# A minibinder for the hydrophobic face of B-129

The binder covers a largely hydrophobic surface of B-129, an uncharacterized protein from Sulfolobus spindle-shape virus 1. Helices form most of this surface, with an exposed loop along one side and charged residues around the rim.

Target sequence: MTESDVDSGSKKYLSNHKGIFIHVTLEELKRYHQLTPEQKRLIRAIVKTLIHNPQLLDESSYLYRLLASKAISQFVCPLCLMPFSSSVSLKQHIRYTEHTKVCPVCKKEFTSTDSALDHVCKKHNICVS

Starting binder, 77 residues: SEEEEDLRELIRNLKQALRLFFKERRIILDWLRKNGPNSPEGRRKVRELREAYDRFRVKVAAIVLDYFDKEEERRRQ

Predicted complex (target, then binder):
Amino acid sequence: MTESDVDSGSKKYLSNHKGIFIHVTLEELKRYHQLTPEQKRLIRAIVKTLIHNPQLLDESSYLYRLLASKAISQFVCPLCLMPFSSSVSLKQHIRYTEHTKVCPVCKKEFTSTDSALDHVCKKHNICVS
Amino acid sequence: SEEEEDLRELIRNLKQALRLFFKERRIILDWLRKNGPNSPEGRRKVRELREAYDRFRVKVAAIVLDYFDKEEERRRQ
């Protein structure tokens, strides 16, 4: 069966099946389903970003820093990428800290921190959690 | 540093997963463009596309969580 599947299925298709496609183990699937809703939301945001803005991996600094900060804490400011110990401390930071009003992803300028955060959430899928 | 190397490995693995997803998606979409979705084979191809997306999402989660585990272990030391 293996040789006939390799040869009979078309060489272009058989080459693409062997080692070209993503494999997911049962362990990886189980681990995914055990994620919290917040973790699933982060993974979906990363997936959307990767598919729609693949250049963000090549340009490295924003997504690279976001993931580094998320490894420390789930509560990360989307504008300055500083991690916080709680939702409360993140919200206090946003409320009381004067931020750059420039989108760190696309460099668009805004008149307020709130409009910059709204833009990053809506256009780049990186939201205050 | 070890921290920088772990993060570079994360990004490399995400890039590889993305490349593989785009290859599979392109193959499926090329088939659907030529043959259409409105047959038993077409409906199977649409399911394959959804499954490819789902596998990509699970793989991204595995890569990201492995990185988070490494960083947590480093902080415990």

The binder engages through two helices. Helix 1 runs from target Tyr64 and Leu57 toward the loop around Phe21, while helix 2 crosses target Val47, Ile43 and Tyr32. All structures and binding outcomes here are computed predictions, untested by experiment. Each step makes replacements in the parent sequence, meaning the best design up to that point.

## The target loop and the Tyr32 patch

Step 1. With E24L, the predicted affinity of the binder for the target stays about where it was. This helix 1 position trades contact with target Phe21 for Ile20 and Ile22. Leucine suits those nonpolar neighbors, but the packing seems merely to shift, and the replacement is not kept.

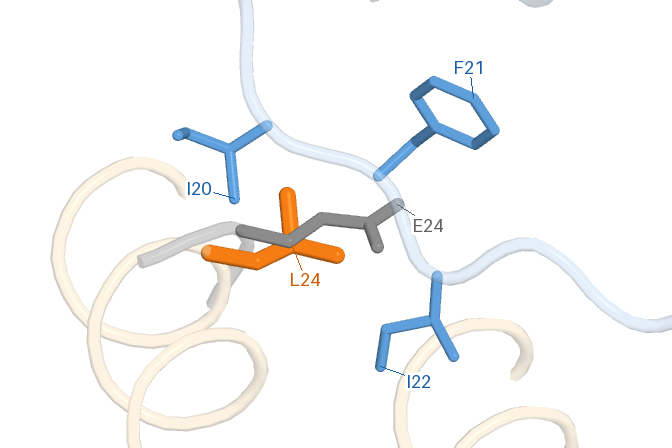
E24L beside target Ile20, Phe21 and Ile22, with the old side chain gray, the new one orange and target residues blue. Dashes in these pictures mark polar contacts in a single prediction; some don't hold up in repeat predictions, and the text doesn't count them.

Step 2. The modeled affinity conferred by K23R, R50K, R57E and K59R roughly equals that of the parent sequence, which stays. Binder Arg23 reaches target Phe21. On helix 2, Glu57 keeps the hydrogen bond to target Tyr32 and adds a salt bridge to Arg44, Arg59 repeats the lysine's contacts, and position 50 stays out of the interface. The added charge pair brings no net benefit in this combination.

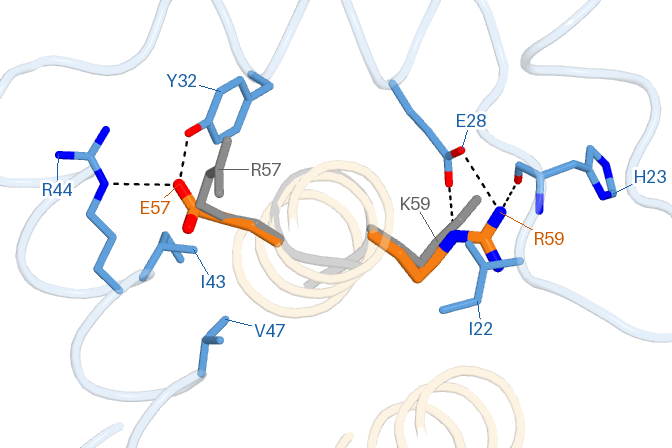
R57E and K59R with target Ile22, Glu28, Tyr32 and Arg44.

Step 3 combines L7R, I27E, R57E and F68L: predicted binding holds steady, and none is kept. On helix 1, Arg7 still lies against target Tyr64, and position 27 moves from target Phe21 to Lys18. Binder Glu57 again pairs with target Arg44, while the smaller Leu68, late in helix 2, retains only target Ala71. Gains and losses may cancel.

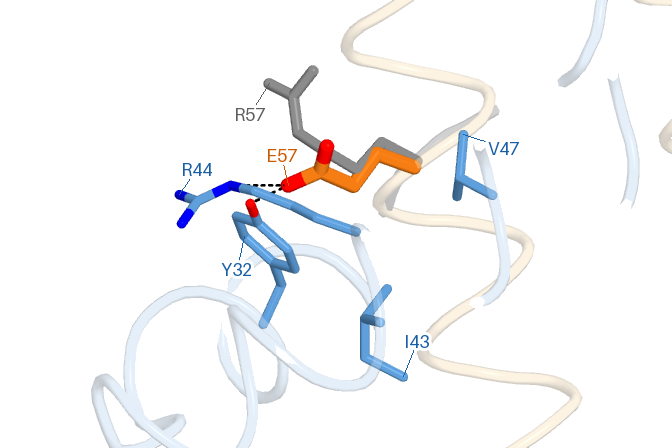
R57E with target Tyr32, Arg44 and Val47.

Step 4. The R57S variant is predicted to bind slightly better than the parent sequence, and is carried forward. Serine still touches target Tyr32 but gives up arginine's hydrogen bond to it and the contact with target Val47. Lost contacts do not explain a gain, though removing a long, positive side chain near target Arg44 may ease crowding or repulsion.

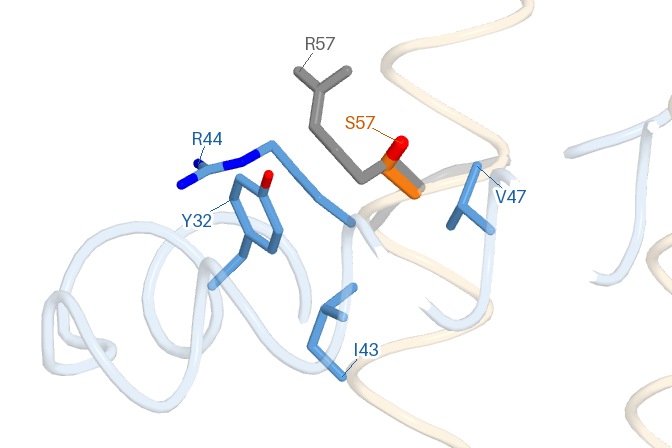
R57S with target Tyr32, Arg44 and Val47.

## The Tyr64 patch and the flanks of the interface

Step 5 models I11F, which appears to leave binding unaffected. The ring, on helix 1, keeps target Leu57 and Tyr64 and also reaches Leu67, but binder Leu7 loses target Tyr64. The patch seems to accept extra bulk without rewarding it, and isoleucine stays.

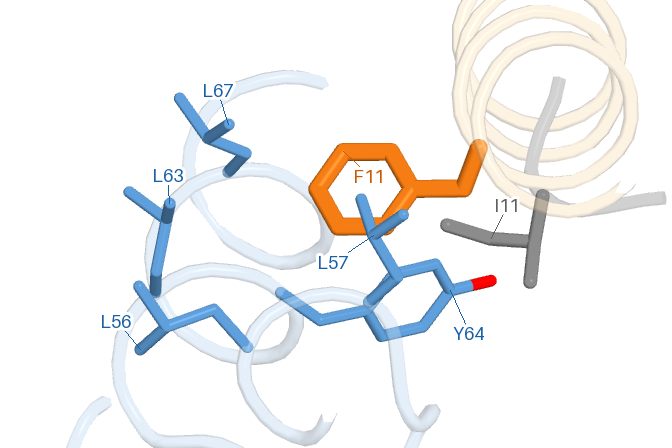
I11F among target Leu57, Tyr64 and Leu67.

Step 6. With L7R, Q16E, I27F and D69E, predicted affinity probably falls, and the set is dropped. Binder Arg7 keeps target Tyr64, and Glu69 on helix 2 preserves the salt bridge to target Arg31. On helix 1, position 16 has no lasting contact before or after, while position 27 loses target Phe21. That loss may matter, but it is not isolated.

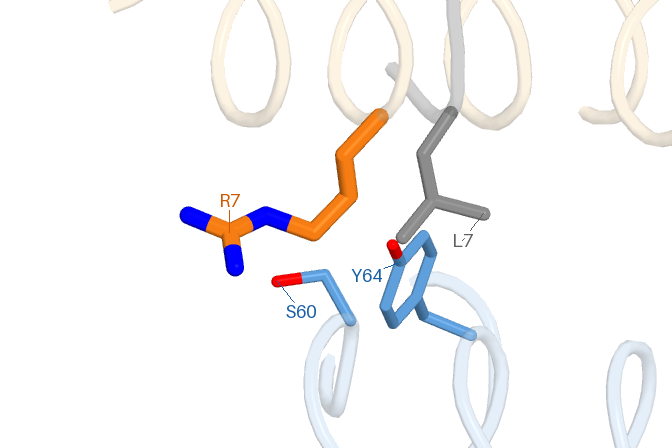
L7R beside target Ser60 and Tyr64.

Step 7. The computed affinity conferred by L20D and L65F about matches that of the parent sequence, so neither is kept. Asp20 on helix 1 lies against target Phe21 and Ile22, as leucine does. Phe65 on helix 2 extends beyond target Arg31 and Leu35 to Gln39 and Ile43. Helix 1 meanwhile loses contacts with target Leu57, perhaps offsetting the ring's wider reach.

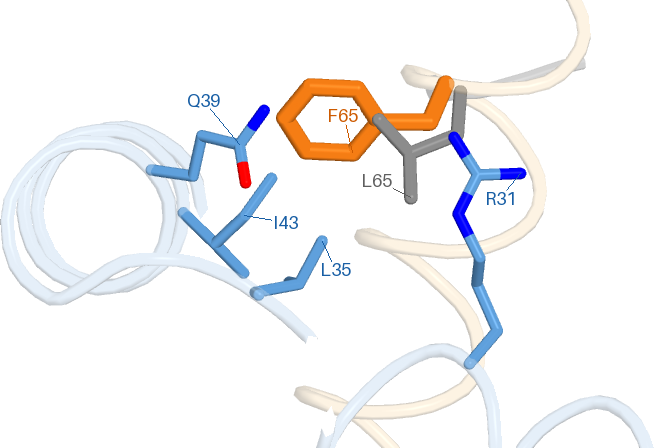
L65F with target Arg31, Leu35, Gln39 and Ile43.

Step 8 brings together Q16E, L20D, K23R and D69E: modeled binding holds level, and the parent sequence stands. Binder Arg23 gains target Phe21, whose ring suits a flat guanidinium group. Binder Asp20 and Glu69 keep their predecessors' partners, and Glu16 has none, so the interface changes little.

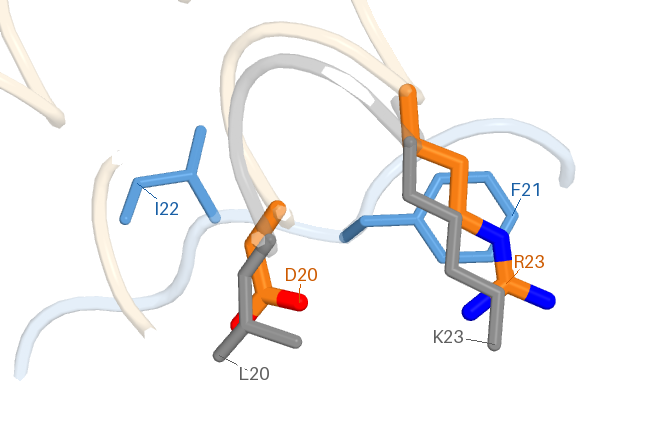
L20D and K23R beside target Phe21 and Ile22.

Step 9. The variant with K23L and Y53L is judged about equivalent in predicted binding and is set aside. Binder Leu23 only grazes target Phe21. On helix 2, Leu53 largely gives up the tyrosine's packing against target Val47 and Ile51, suggesting that this packing is dispensable here.

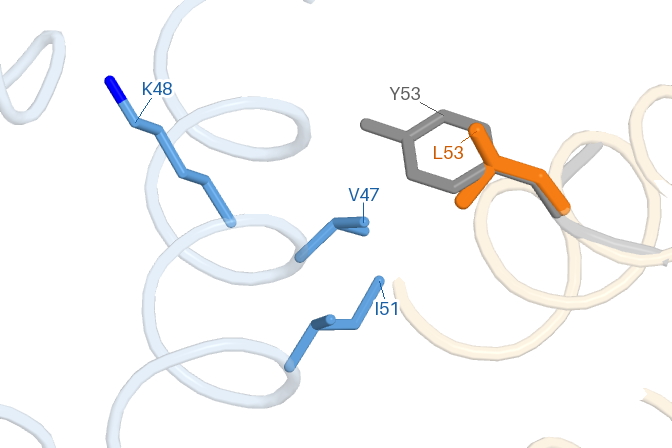
Y53L near target Val47, Lys48 and Ile51.

Step 10 models F68L alone, and binding appears essentially unchanged. The leucine keeps target Lys70 and Ala71 but no longer reaches Leu42. An aromatic ring seems unnecessary at this edge, although the parent sequence retains it.

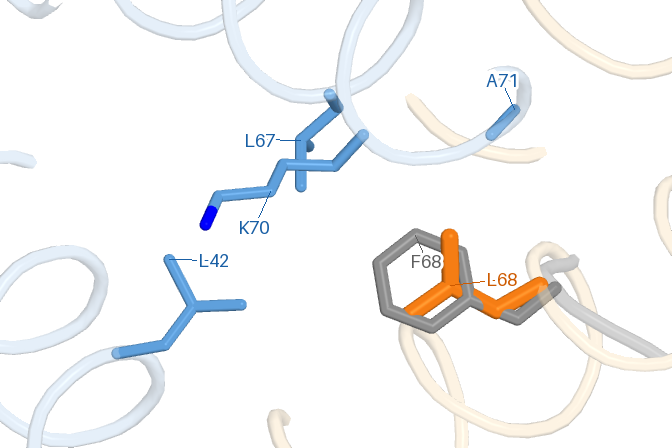
F68L with target Leu42, Lys70 and Ala71.

Step 11. With L7R, L20D, K23R and L65F, predicted affinity rises slightly, and all four join Ser57 in the parent sequence. Binder Arg7 and Asp20 preserve existing contacts, and Arg23 adds target Phe21. Binder Phe65 leaves target Arg31 and spans Leu35, Gln39 and Ile43, a mostly nonpolar patch suited to a broad ring. Each replacement has already appeared without a gain, so the benefit may depend on the combination.

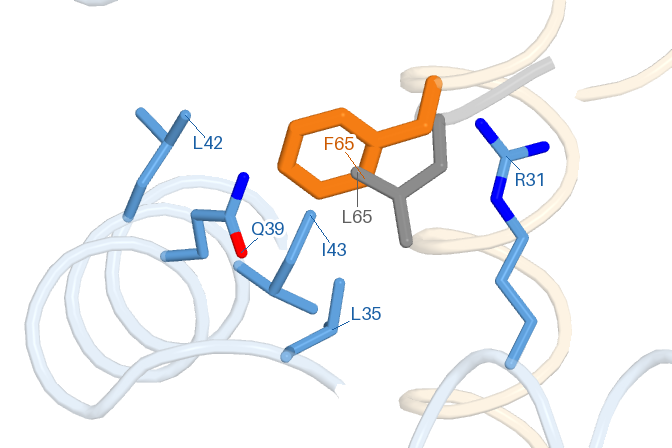
L65F among target Leu35, Gln39, Leu42 and Ile43.

## The Glu28 rim and the Gly19 edge

Step 12. The affinity expected from F21Y and A62D is about that of the parent sequence, and neither is adopted. Binder Tyr21 on helix 1 keeps the contact with target Ile51. Asp62 on helix 2 gains a salt bridge to target Arg31, but puts negative charge beside target Glu28, where alanine simply packs. Attraction and repulsion plausibly balance.

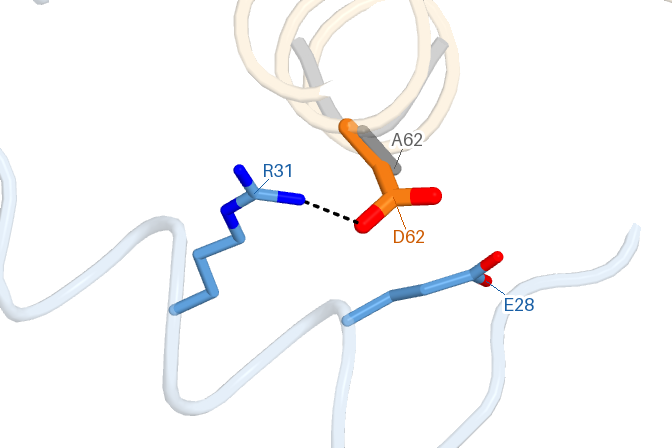
A62D with target Glu28 and Arg31.

Step 13 pairs E9K with I27F: predicted binding improves slightly, and both are carried forward. Position 9 on helix 1 makes no stable contact with either side chain, while binder position 27 shifts from target Phe21 to Gly19. A ring can lie close to glycine's exposed backbone, a contact absent in step 6, but the change in the binder's charge could also contribute.

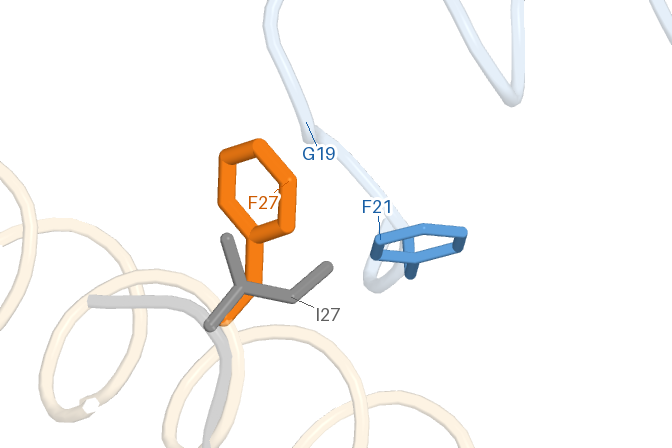
I27F beside target Gly19 and Phe21.

## The surface around Arg31 and Leu35

Step 14. The variant carrying R7Q and F65L is predicted to bind worse than the parent sequence and is discarded. Binder Gln7 still rests on target Tyr64, whereas Leu65 keeps target Leu35 but loses Gln39 and Ile43. The lost reach is a likely cause, though the two replacements are not separated.

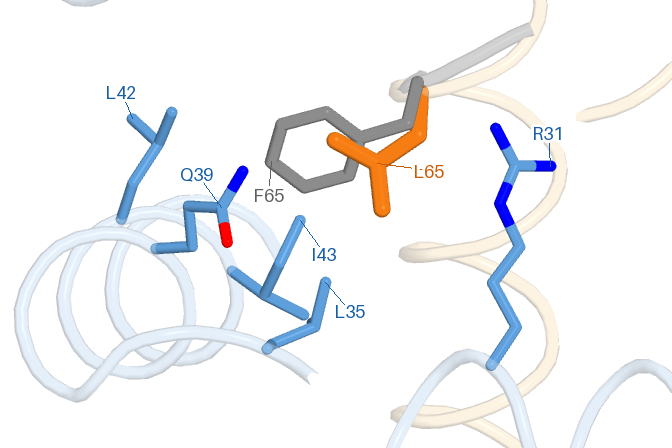
F65L with target Leu35, Gln39 and Ile43.

Step 15 models D20I, S57E, F65L and D66E, which together appear to impair binding, so none is kept. Binder Ile20 adds target Gly19, and binder Glu57 bonds with target Tyr32 and Arg44. Against this, binder Leu65 again loses target Gln39 and Ile43, and its neighbor Glu66 loses the aspartate's salt bridge to target Arg31. These losses may outweigh the additions.

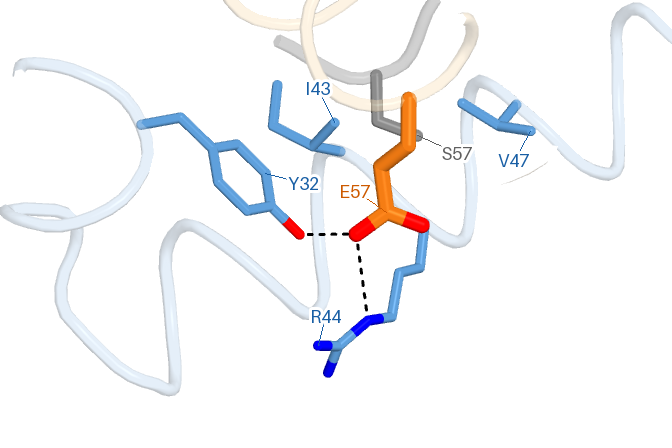
S57E with target Tyr32, Arg44 and Val47.

Step 16. With D20E and F65L, computed affinity falls, and the parent sequence stays. Binder Glu20 keeps its charge and loop contacts and adds target Ile20, while binder Leu65 retreats to target Arg31 and Leu35. F65L is common to three successive setbacks, which suggests that the ring matters in this background, although it is not removed alone.

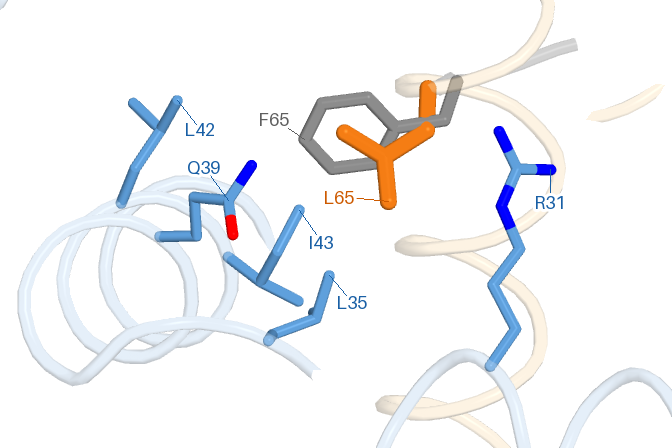
F65L beside target Arg31, Leu35, Gln39 and Ile43.

Step 17. The predicted affinity conferred by F68L and D69E exceeds that of the parent sequence, and both are adopted. Binder Leu68 keeps target Leu67 and releases Leu42 and Ala71, while binder Glu69 maintains the salt bridge to target Arg31. Binder Phe65 now reaches target Leu42, so a smaller neighbor may let the ring settle further. That would fit the neutral F68L of step 10, where position 65 is leucine, but D69E may share the credit.

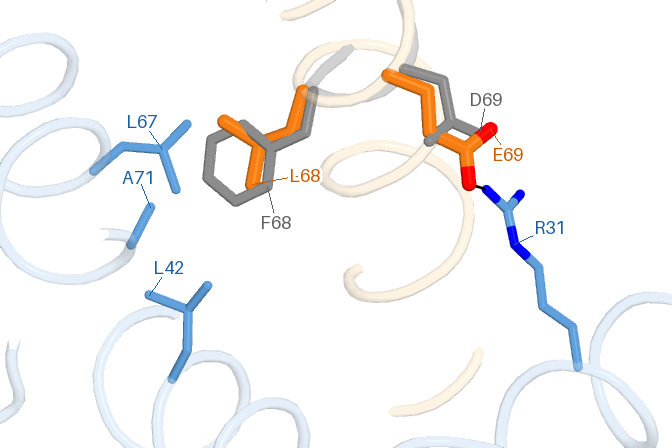
F68L and D69E with target Arg31, Leu42, Leu67 and Ala71.

Step 18. The variant with F27R, S57E, A62S and F65L is judged far worse in predicted binding and is rejected. New hydrogen bonds link binder Arg27 to the backbone of target Gly19, binder Ser62 to target Glu28, and binder Glu57 to target Tyr32, alongside a salt bridge to target Arg44. Binder Leu65, however, loses target Gln39, Leu42 and Ile43. Polar groups must shed water to pair up, so they may be poor compensation for lost nonpolar packing.

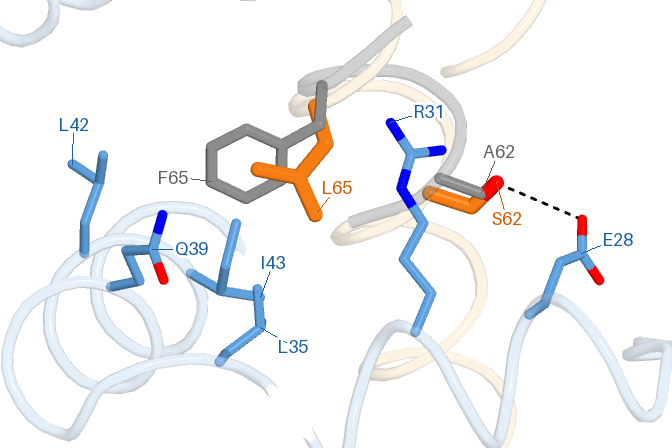
F65L and A62S with target Glu28, Arg31, Leu35, Leu42 and Ile43.

## The whole interface

The best design is that of step 17, with predicted binding far better than that of the starting binder. It carries L7R, E9K, L20D, K23R, I27F, R57S, L65F, F68L and D69E.

Final binder: SEEEEDRRKLIRNLKQALRDFFRERRFILDWLRKNGPNSPEGRRKVRELREAYDRFSVKVAAIVFDYLEKEEERRRQ

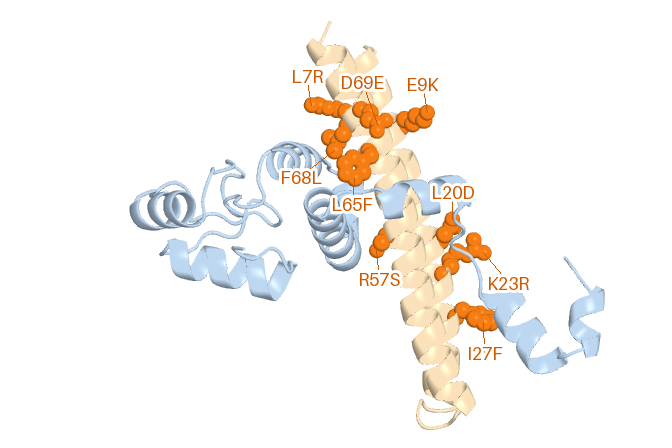
The final complex, with the target pale blue, the binder pale orange and side chains that differ from the start as orange spheres.

The predictions favor a hydrophobic center. Binder Ile11, Leu14, Leu18, Phe21 and Phe22 cover the target from Leu50 to Tyr64, while binder Phe56, Val58, Val60, Ala61 and Val64 cover target Tyr32, Ile43 and Val47. Most of these positions are never varied, so their importance is inferred from contacts. At the rim, binder Arg55 and Lys59 hydrogen-bond to the target's loop backbone, and charges are matched: binder Lys15 with target Asp58, binder Lys59 with target Glu28, and binder Asp66 and Glu69 with target Arg31.

Among the varied binder positions, the predictions most consistently favor keeping phenylalanine at 65, best accompanied by Leu68 and Glu69. Serine at 57 gives the only gain isolated to one replacement, and it is slight. Binder Arg23 and Phe27 suit the edge by the target loop, though they help only within combinations. The computed outcomes argue against shrinking position 65 once this arrangement is in place, and against giving up nonpolar packing for extra hydrogen bonds or salt bridges.